The target is the tRNA threonylcarbamoyladenosine biosynthesis protein TsaE from Flavobacteriales.

Target sequence: MKQKYTLEEIPRIAKEIIESIDCKVILFNGEMGVGKTTLIKELVKQLGVKDIANSPTFSLVNEYISESNQIIYHFDFYRINSVEEAMDIGIEDYFYNDAWCFIEWGEKVENLLPLKTVNVNILANGDNERTIEIN

Starting minibinder sequence: SEAAQIAELERRAEARLFALRRQLRDYYRGSRRRANALRARGGEENERLVEQLRREFEEFNAEIRQQNRQVRRQLRQEIAEVLA

Predicted starting complex, target first:
């Protein structure tokens, strides 16, 4: 699936992802500042999490619990210096708990990922336009 | 059926990836244990040995990455052959 969207259309894109994707382990790929975190926060909101602004921050993973008691993990591996940090917290166990896993900079932990993942690729086409490709 | 063939190929690939993850985890735990023992003894030579262990782990991780990518590539090829 491939389409163009503006940053104002992120809620529509997030809805389409939730409704169409069978796999809950999702990698968000794109340059710094392209809008990965913004899209992830909208996904978390649409899954039923009300208070995203004050969510606890662990070094590599943020956990959210929706009103329906779904667990959502947001991983950001941007600042990881080595895969050892992810291995010390047992990051791979998170991928098998029937929870949403939204992953930024996942190439840094490529060896720990399960076989089934979805790749959300985002490219900037200018200040306000993006192209999203989902694989 | 084609669906059954693909499911079996995926099962085998997942088992191979799991084995690679286990190899990496076991190697890392051994490397970490040895590095911790060296740090506890201290000294310049033991610091050098800890750094050598980190470099060796990075090389092993890179080897596992190549094998991981090969498993995934082979699975894609095998699925394409079933669907051809």
């Amino acid at each position: 699936m491939k389409q163009k969207y503006t940053l104002e259309e992120i809620p529509r894109i997030a809805k389409e992802i939730i409704e169409s994707i069978d796999c809950k382990v999702i990698l968000f790929n794109g340059e710094m500042g392209v809008g990965k975190t913004t899209l992830i926060k909208e996904l978390v909101k649409q899954l039923g999490v009300k208070d995203i602004a004050n969510s606890p921050t662990f070094s590599l993973v943020n956990e959210y619990i929706s009103e329906s008691n779904q667990i959502i993990y947001h991983f950001d591996f941007y600042r990881i210096n080595s895969v050892e940090e992810a291995m010390d917290i047992g990051i791979e166990d998170y991928f098998y708990n029937d929870a949403w896993c939204f992953i930024e900079w996942g190439e840094k932990v490529e060896n720990l990922l399960p076989l089934k993942t979805v790749n959300v690729n985002i490219l900037a086409n200018g200040d306000n336009e993006r192209t999203i490709e989902i694989n | 059926s084609e669906a059954a063939q693909i499911a079996e190929l995926e099962r085998r690939a997942e088992a191979r990836l799991f084995a690679l993850r286990r190899q990496l985890r076991d190697y890392y735990r051994g490397s970490r244990r040895r590095a911790n023992a060296l740090r506890a003894r201290g000294g310049e030579e033991n610091e050098r040995l800890v750094e050598q262990l980190r470099r060796e782990f990075e090389e092993f991780n890179a080897e596992i990455r190549q094998q991981n990518r090969q498993v995934r590539r082979q699975l894609r090829q095998e699925i394409a052959e079933v669907l051809a």

All structures and outcomes described here are computed, and none has been confirmed by experiment.

## Step 1: L17V/R25L

The L17V/R25L variant's predicted affinity rises above that of the starting design. In the binder's first helix, Arg25 forms a salt bridge with target Glu92, whereas Leu25 lies against target Met87 and Glu92. Val17 only grazes target Leu113 and Leu115, loosening the contact Leu17 makes with the latter. Nonpolar cover for Met87 may explain the gain, although neither change is tested alone. Both are carried forward.

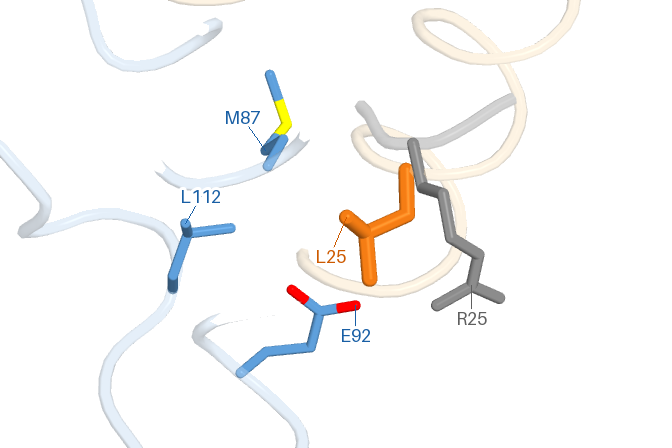
R25L beside target Met87, Glu92 and Leu112, with the old side chain gray, the new one orange and target residues blue. These views use one predicted model apiece and draw its polar contacts as dashes; the description keeps to bonds found in a majority of the models.

## Step 2: L25K/R72W

Judged against the running best, L25K/R72W confers greatly diminished predicted binding. Binder Leu25 rests on target Met87 and Glu92, while Arg72, in the second helix, hydrogen-bonds to the target backbone at Pro114 and Leu115. Lysine adds charge beside the methionine, and tryptophan lacks arginine's multiple donors. Either could matter, but the variant cannot be placed reliably on the target.

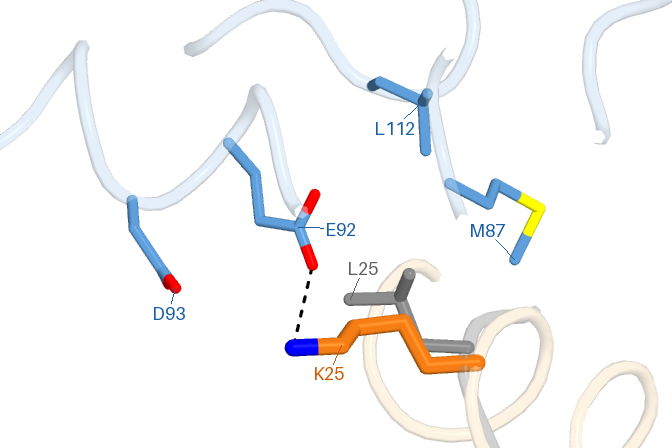
L25K with target Met87, Glu92, Asp93 and Leu112.

## Step 3: Y28L/N61M

Per the model, Y28L/N61M severely impairs recognition of the target. In the binder's first helix, Leu28 keeps the tyrosine's contacts with target Glu84 and Met87 but neither touches nor hydrogen-bonds to Asp88. In the second, Met61 reaches target Val83 and retains only the backbone hydrogen bond to Asn111. The lost polar bonds plausibly outweigh the added packing.

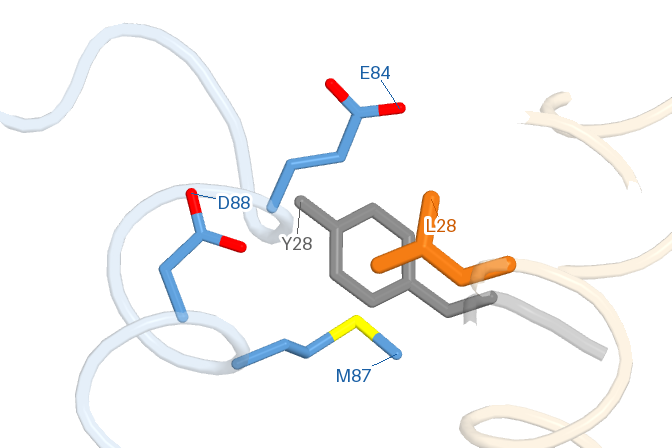
Y28L with target Glu84, Met87 and Asp88.

## Step 4: N61Y

The binding prediction for N61Y is a loss. Binder Tyr61 leans on target Val83 and Asn111 and keeps the backbone hydrogen bond, but asparagine's other bond to Asn111 disappears. This site appears to value a well-placed amide over bulk.

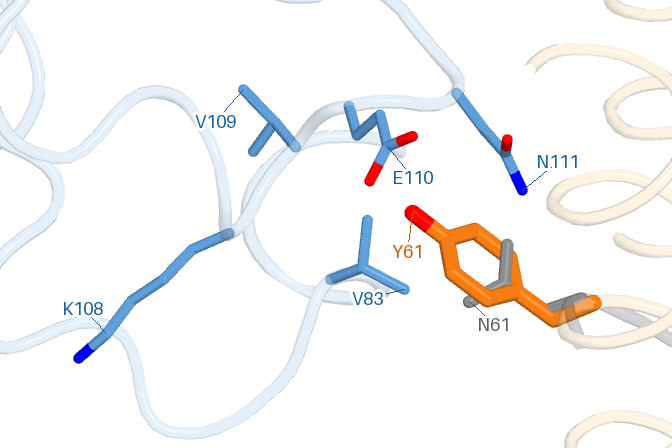
N61Y with target Val83, Glu110 and Asn111.

## Step 5: F57Y/N68A

F57Y/N68A pushes predicted binding sharply downward. In the binder's second helix, Phe57 covers target Val83, Glu84 and Met87, while Asn68 only brushes Asn111. A hydroxyl may suit the phenylalanine's partly nonpolar site poorly, but the modelled complex is too uncertain to show what either change does.

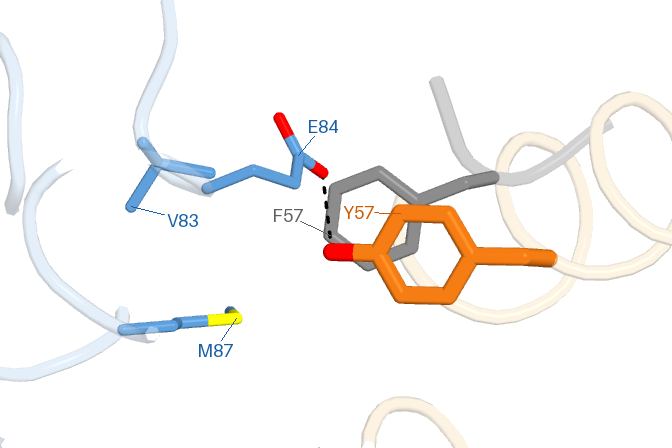
F57Y with target Val83, Glu84 and Met87.

## Step 6: E10Y/R72E

The E10Y/R72E variant's computed affinity sinks below that of the running best. Binder position 10, in the first helix, hardly reaches target Leu115 with either side chain. Glu72 cannot donate arginine's hydrogen bonds to the target backbone, and binder Ala13 and Leu75 also lose contact with Leu115. A looser hold on this target loop is the likely cause.

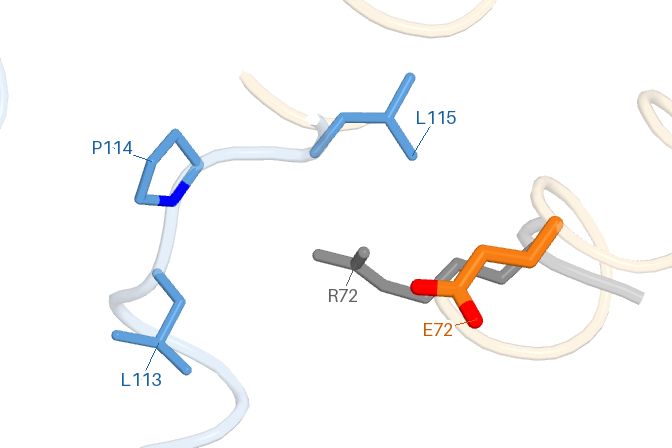
R72E with target Leu113, Pro114 and Leu115.

## Step 7: L24G

Relative to the running best, L24G confers diminished binding in the model. Leu24, in the binder's first helix, spans target Met87 and Asn111, whereas glycine makes only marginal contact with Met87. Binder Asn61 also loses its backbone bond to Asn111, and Ile64 its packing there. The missing bulk and glycine's low helix propensity may both contribute.

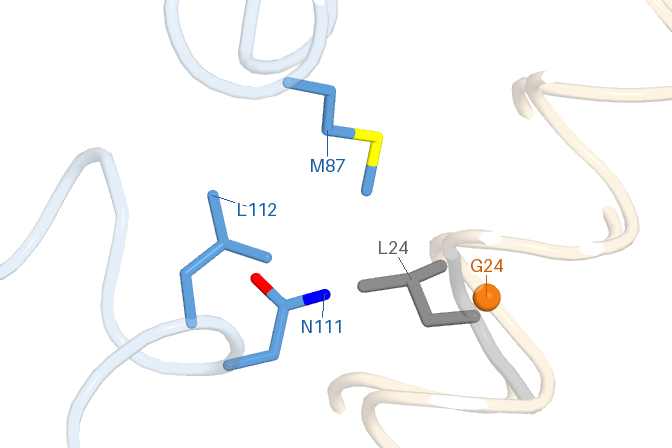
L24G with target Met87, Asn111 and Leu112.

## Step 8: R21M/F57Y

Per the model, R21M/F57Y impairs recognition of the target. Met21, in the binder's first helix, preserves arginine's packing against target Glu92, Tyr96 and Leu112 but gives up hydrogen bonds to Tyr96 and the Leu113 backbone. Binder Tyr57 gains a hydrogen bond to target Glu84 while leaving Val83 and Met87. This pair alone cannot show which trade is costly.

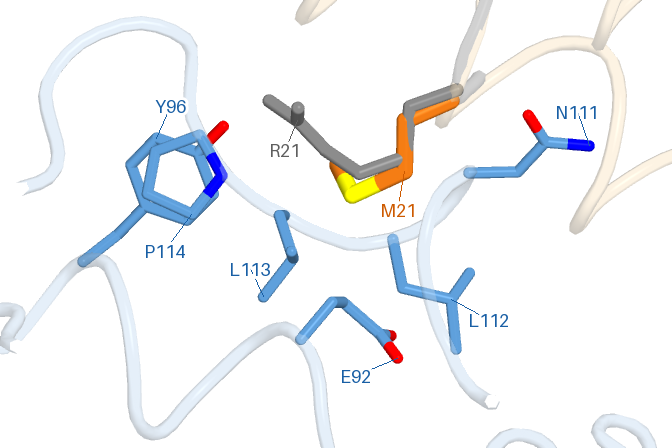
R21M with target Glu92, Tyr96, Leu112 and Leu113.

## Step 9: R69N

The computed binding outcome for R69N is a loss. Arg69, in the binder's second helix, forms a salt bridge with target Glu110, and the shorter, neutral asparagine finds no stable partner. Binder Arg65 now pairs with Glu110 and binder Asn68 bonds to target Asn111, apparently without fully compensating.

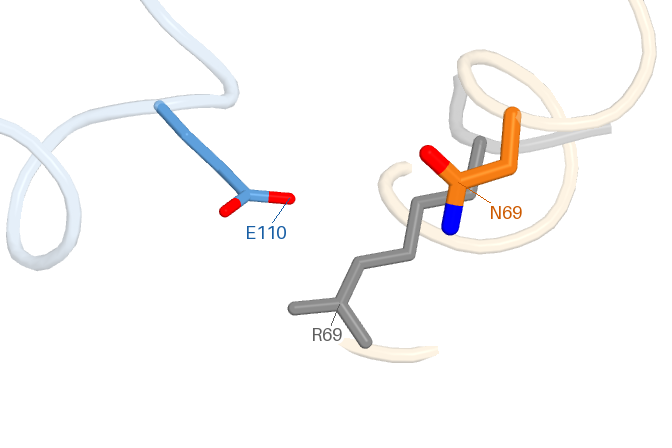
R69N with target Glu110.

## Step 10: Y28K/R65D

Y28K/R65D drives modelled binding far downward. The binder loses the ring that lies across target Glu84, Met87 and Asp88, and gains a negative charge where Arg65 meets target Glu110. Lost packing and charge repulsion are reasonable suspects, though no dependable structure emerges to check them.

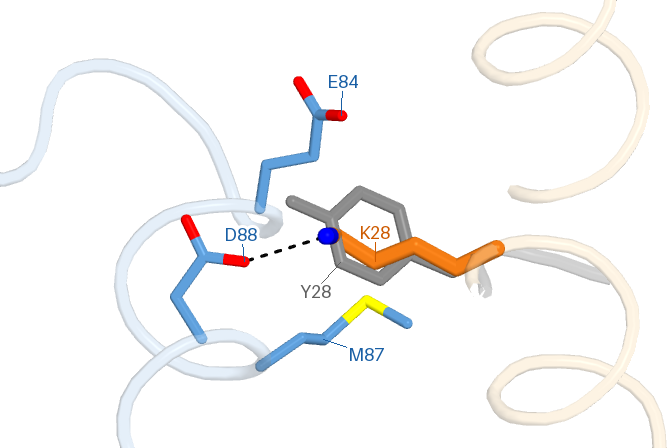
Y28K with target Glu84, Met87 and Asp88.

## Step 11: R21M

The R21M variant's predicted affinity rises above that of the running best. Binder Met21 again sits against target Glu92, Tyr96 and Leu112 without arginine's hydrogen bonds, and binder Phe18 gains contact with Tyr96. A flexible, nonpolar side chain seems to suit this patch, even though binder Glu14 loses its bond to the target Leu115 backbone. By comparison, F57Y is the likely liability in step 8. R21M is carried forward.

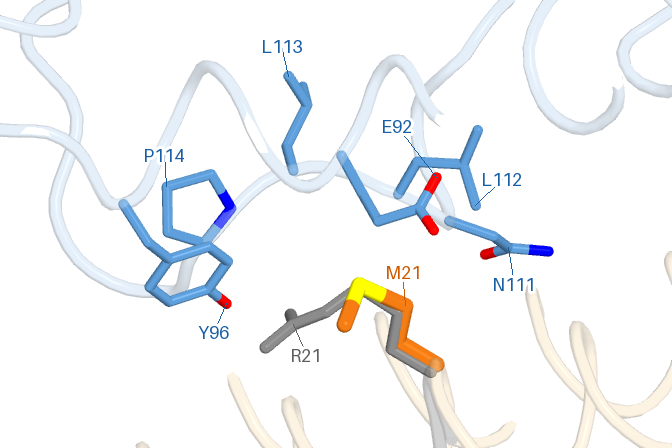
R21M among target Glu92, Tyr96, Leu112 and Leu113.

## Step 12: N61Q

Judged against the running best, N61Q confers weaker predicted binding. Glutamine keeps the amide but adds a methylene, and the hydrogen bonds to target Asn111 vanish. Binder Phe57 also slips off target Val83. Together with the methionine and tyrosine variants, this suggests that asparagine's length matters as well as its polarity.

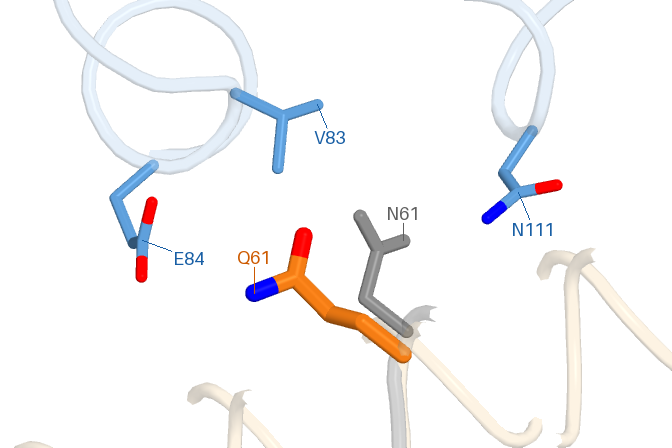
N61Q with target Val83, Glu84 and Asn111.

## Step 13: F18H/R72M

According to the model, F18H/R72M greatly impairs recognition of the target. In the running best, Phe18 rests on target Tyr96, and Arg72 bonds to the target backbone from Leu113 to Leu115. Histidine is more polar than phenylalanine, and methionine has no side-chain donor, so both interactions may suffer. The variant's own contacts cannot be assigned with confidence.

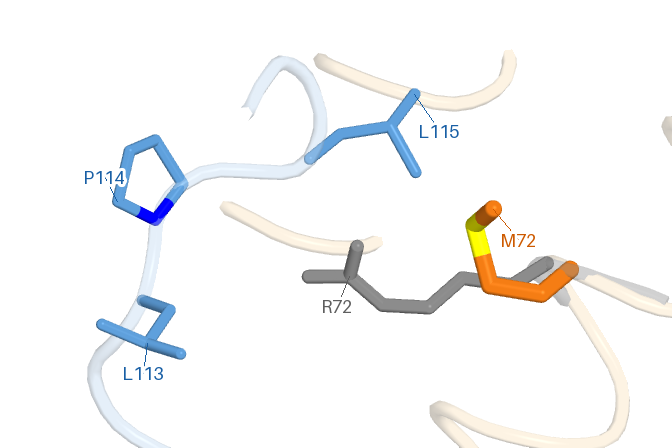
R72M with target Leu113, Pro114 and Leu115.

## Step 14: E14D

The binding prediction for E14D is essentially no change. In the binder's first helix, Asp14 touches target Leu115 as Glu14 does, so the shorter acid appears sufficient. The running best keeps Glu14.

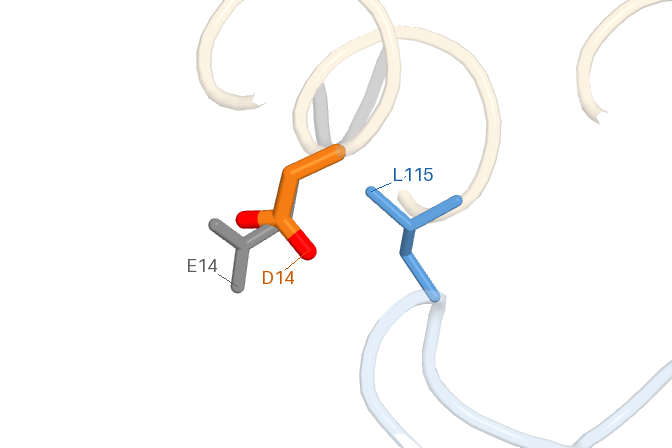
E14D with target Leu115.

## Step 15: E14L

E14L pushes computed binding downward. Although hydrophobic, binder Leu14 scarcely meets target Leu115, and binder Val17 loses its packing on that residue too. The leucine may fit this spot less well than either acid.

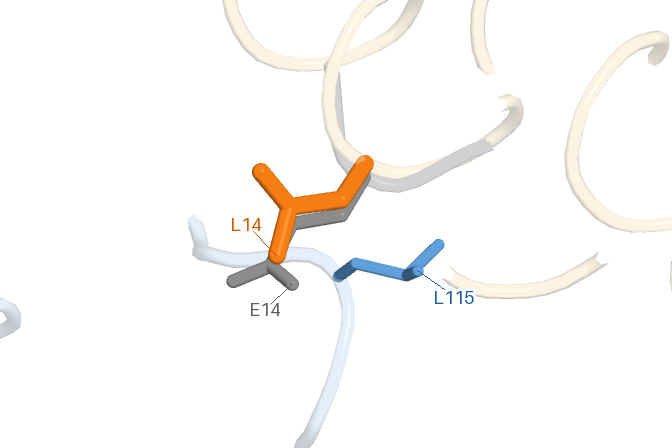
E14L with target Leu115.

## Step 16: F18L/R32A

The F18L/R32A variant's expected affinity falls below that of the running best. In the binder's first helix, Leu18 maintains contact with target Tyr96, but Ala32 cannot replace arginine's salt bridge to target Asp88. The lost charge pair is the more evident explanation, though removing the aromatic ring may also contribute.

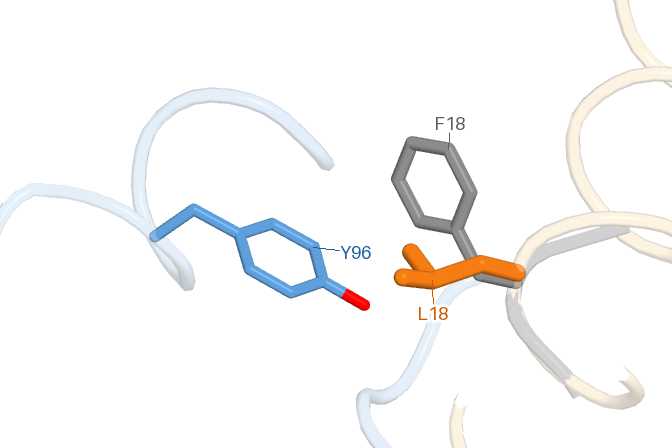
F18L with target Tyr96.

## Resulting design and target preferences

The best design overall is L17V/R21M/R25L, which is predicted to bind far better than the starting design and has a confidently modelled interface.

Final sequence: SEAAQIAELERRAEARVFALMRQLLDYYRGSRRRANALRARGGEENERLVEQLRREFEEFNAEIRQQNRQVRRQLRQEIAEVLA

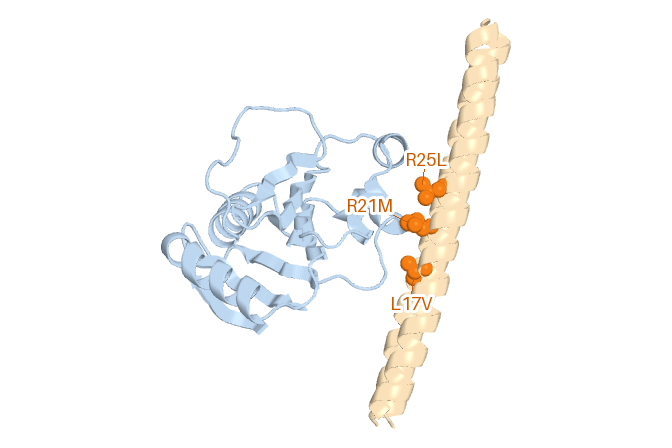
The final complex, with the target pale blue, the binder pale orange and side chains that differ from the start as orange spheres.

The predictions favor a nonpolar center on the binder. Met21 lies against target Tyr96 and Leu112, while binder Leu24, Leu25 and Phe57 gather around target Met87. Binder Tyr28 adds both a broad ring and a hydrogen bond to target Asp88.

Around this center, they favor precisely placed polar groups: a short amide at binder position 61 for target Asn111, arginines at 32 and 69 for target Asp88 and Glu110, and an arginine at 72 for the backbone of the target's Leu113 to Leu115 loop. Binder position 14 accepts either acid. Single changes support the preferences at positions 14, 21, 24, 61 and 69, while the others are inferred from paired changes.

The predictions disfavor stripping the side chain from binder position 24, enlarging Asn61, adding a hydroxyl to Phe57, placing leucine at 14, or replacing Tyr28 and the arginines at 32, 65, 69 and 72. Trading arginine for a hydrophobic residue is favored at 21, and probably at 25, where the new side chain meets nonpolar target surface.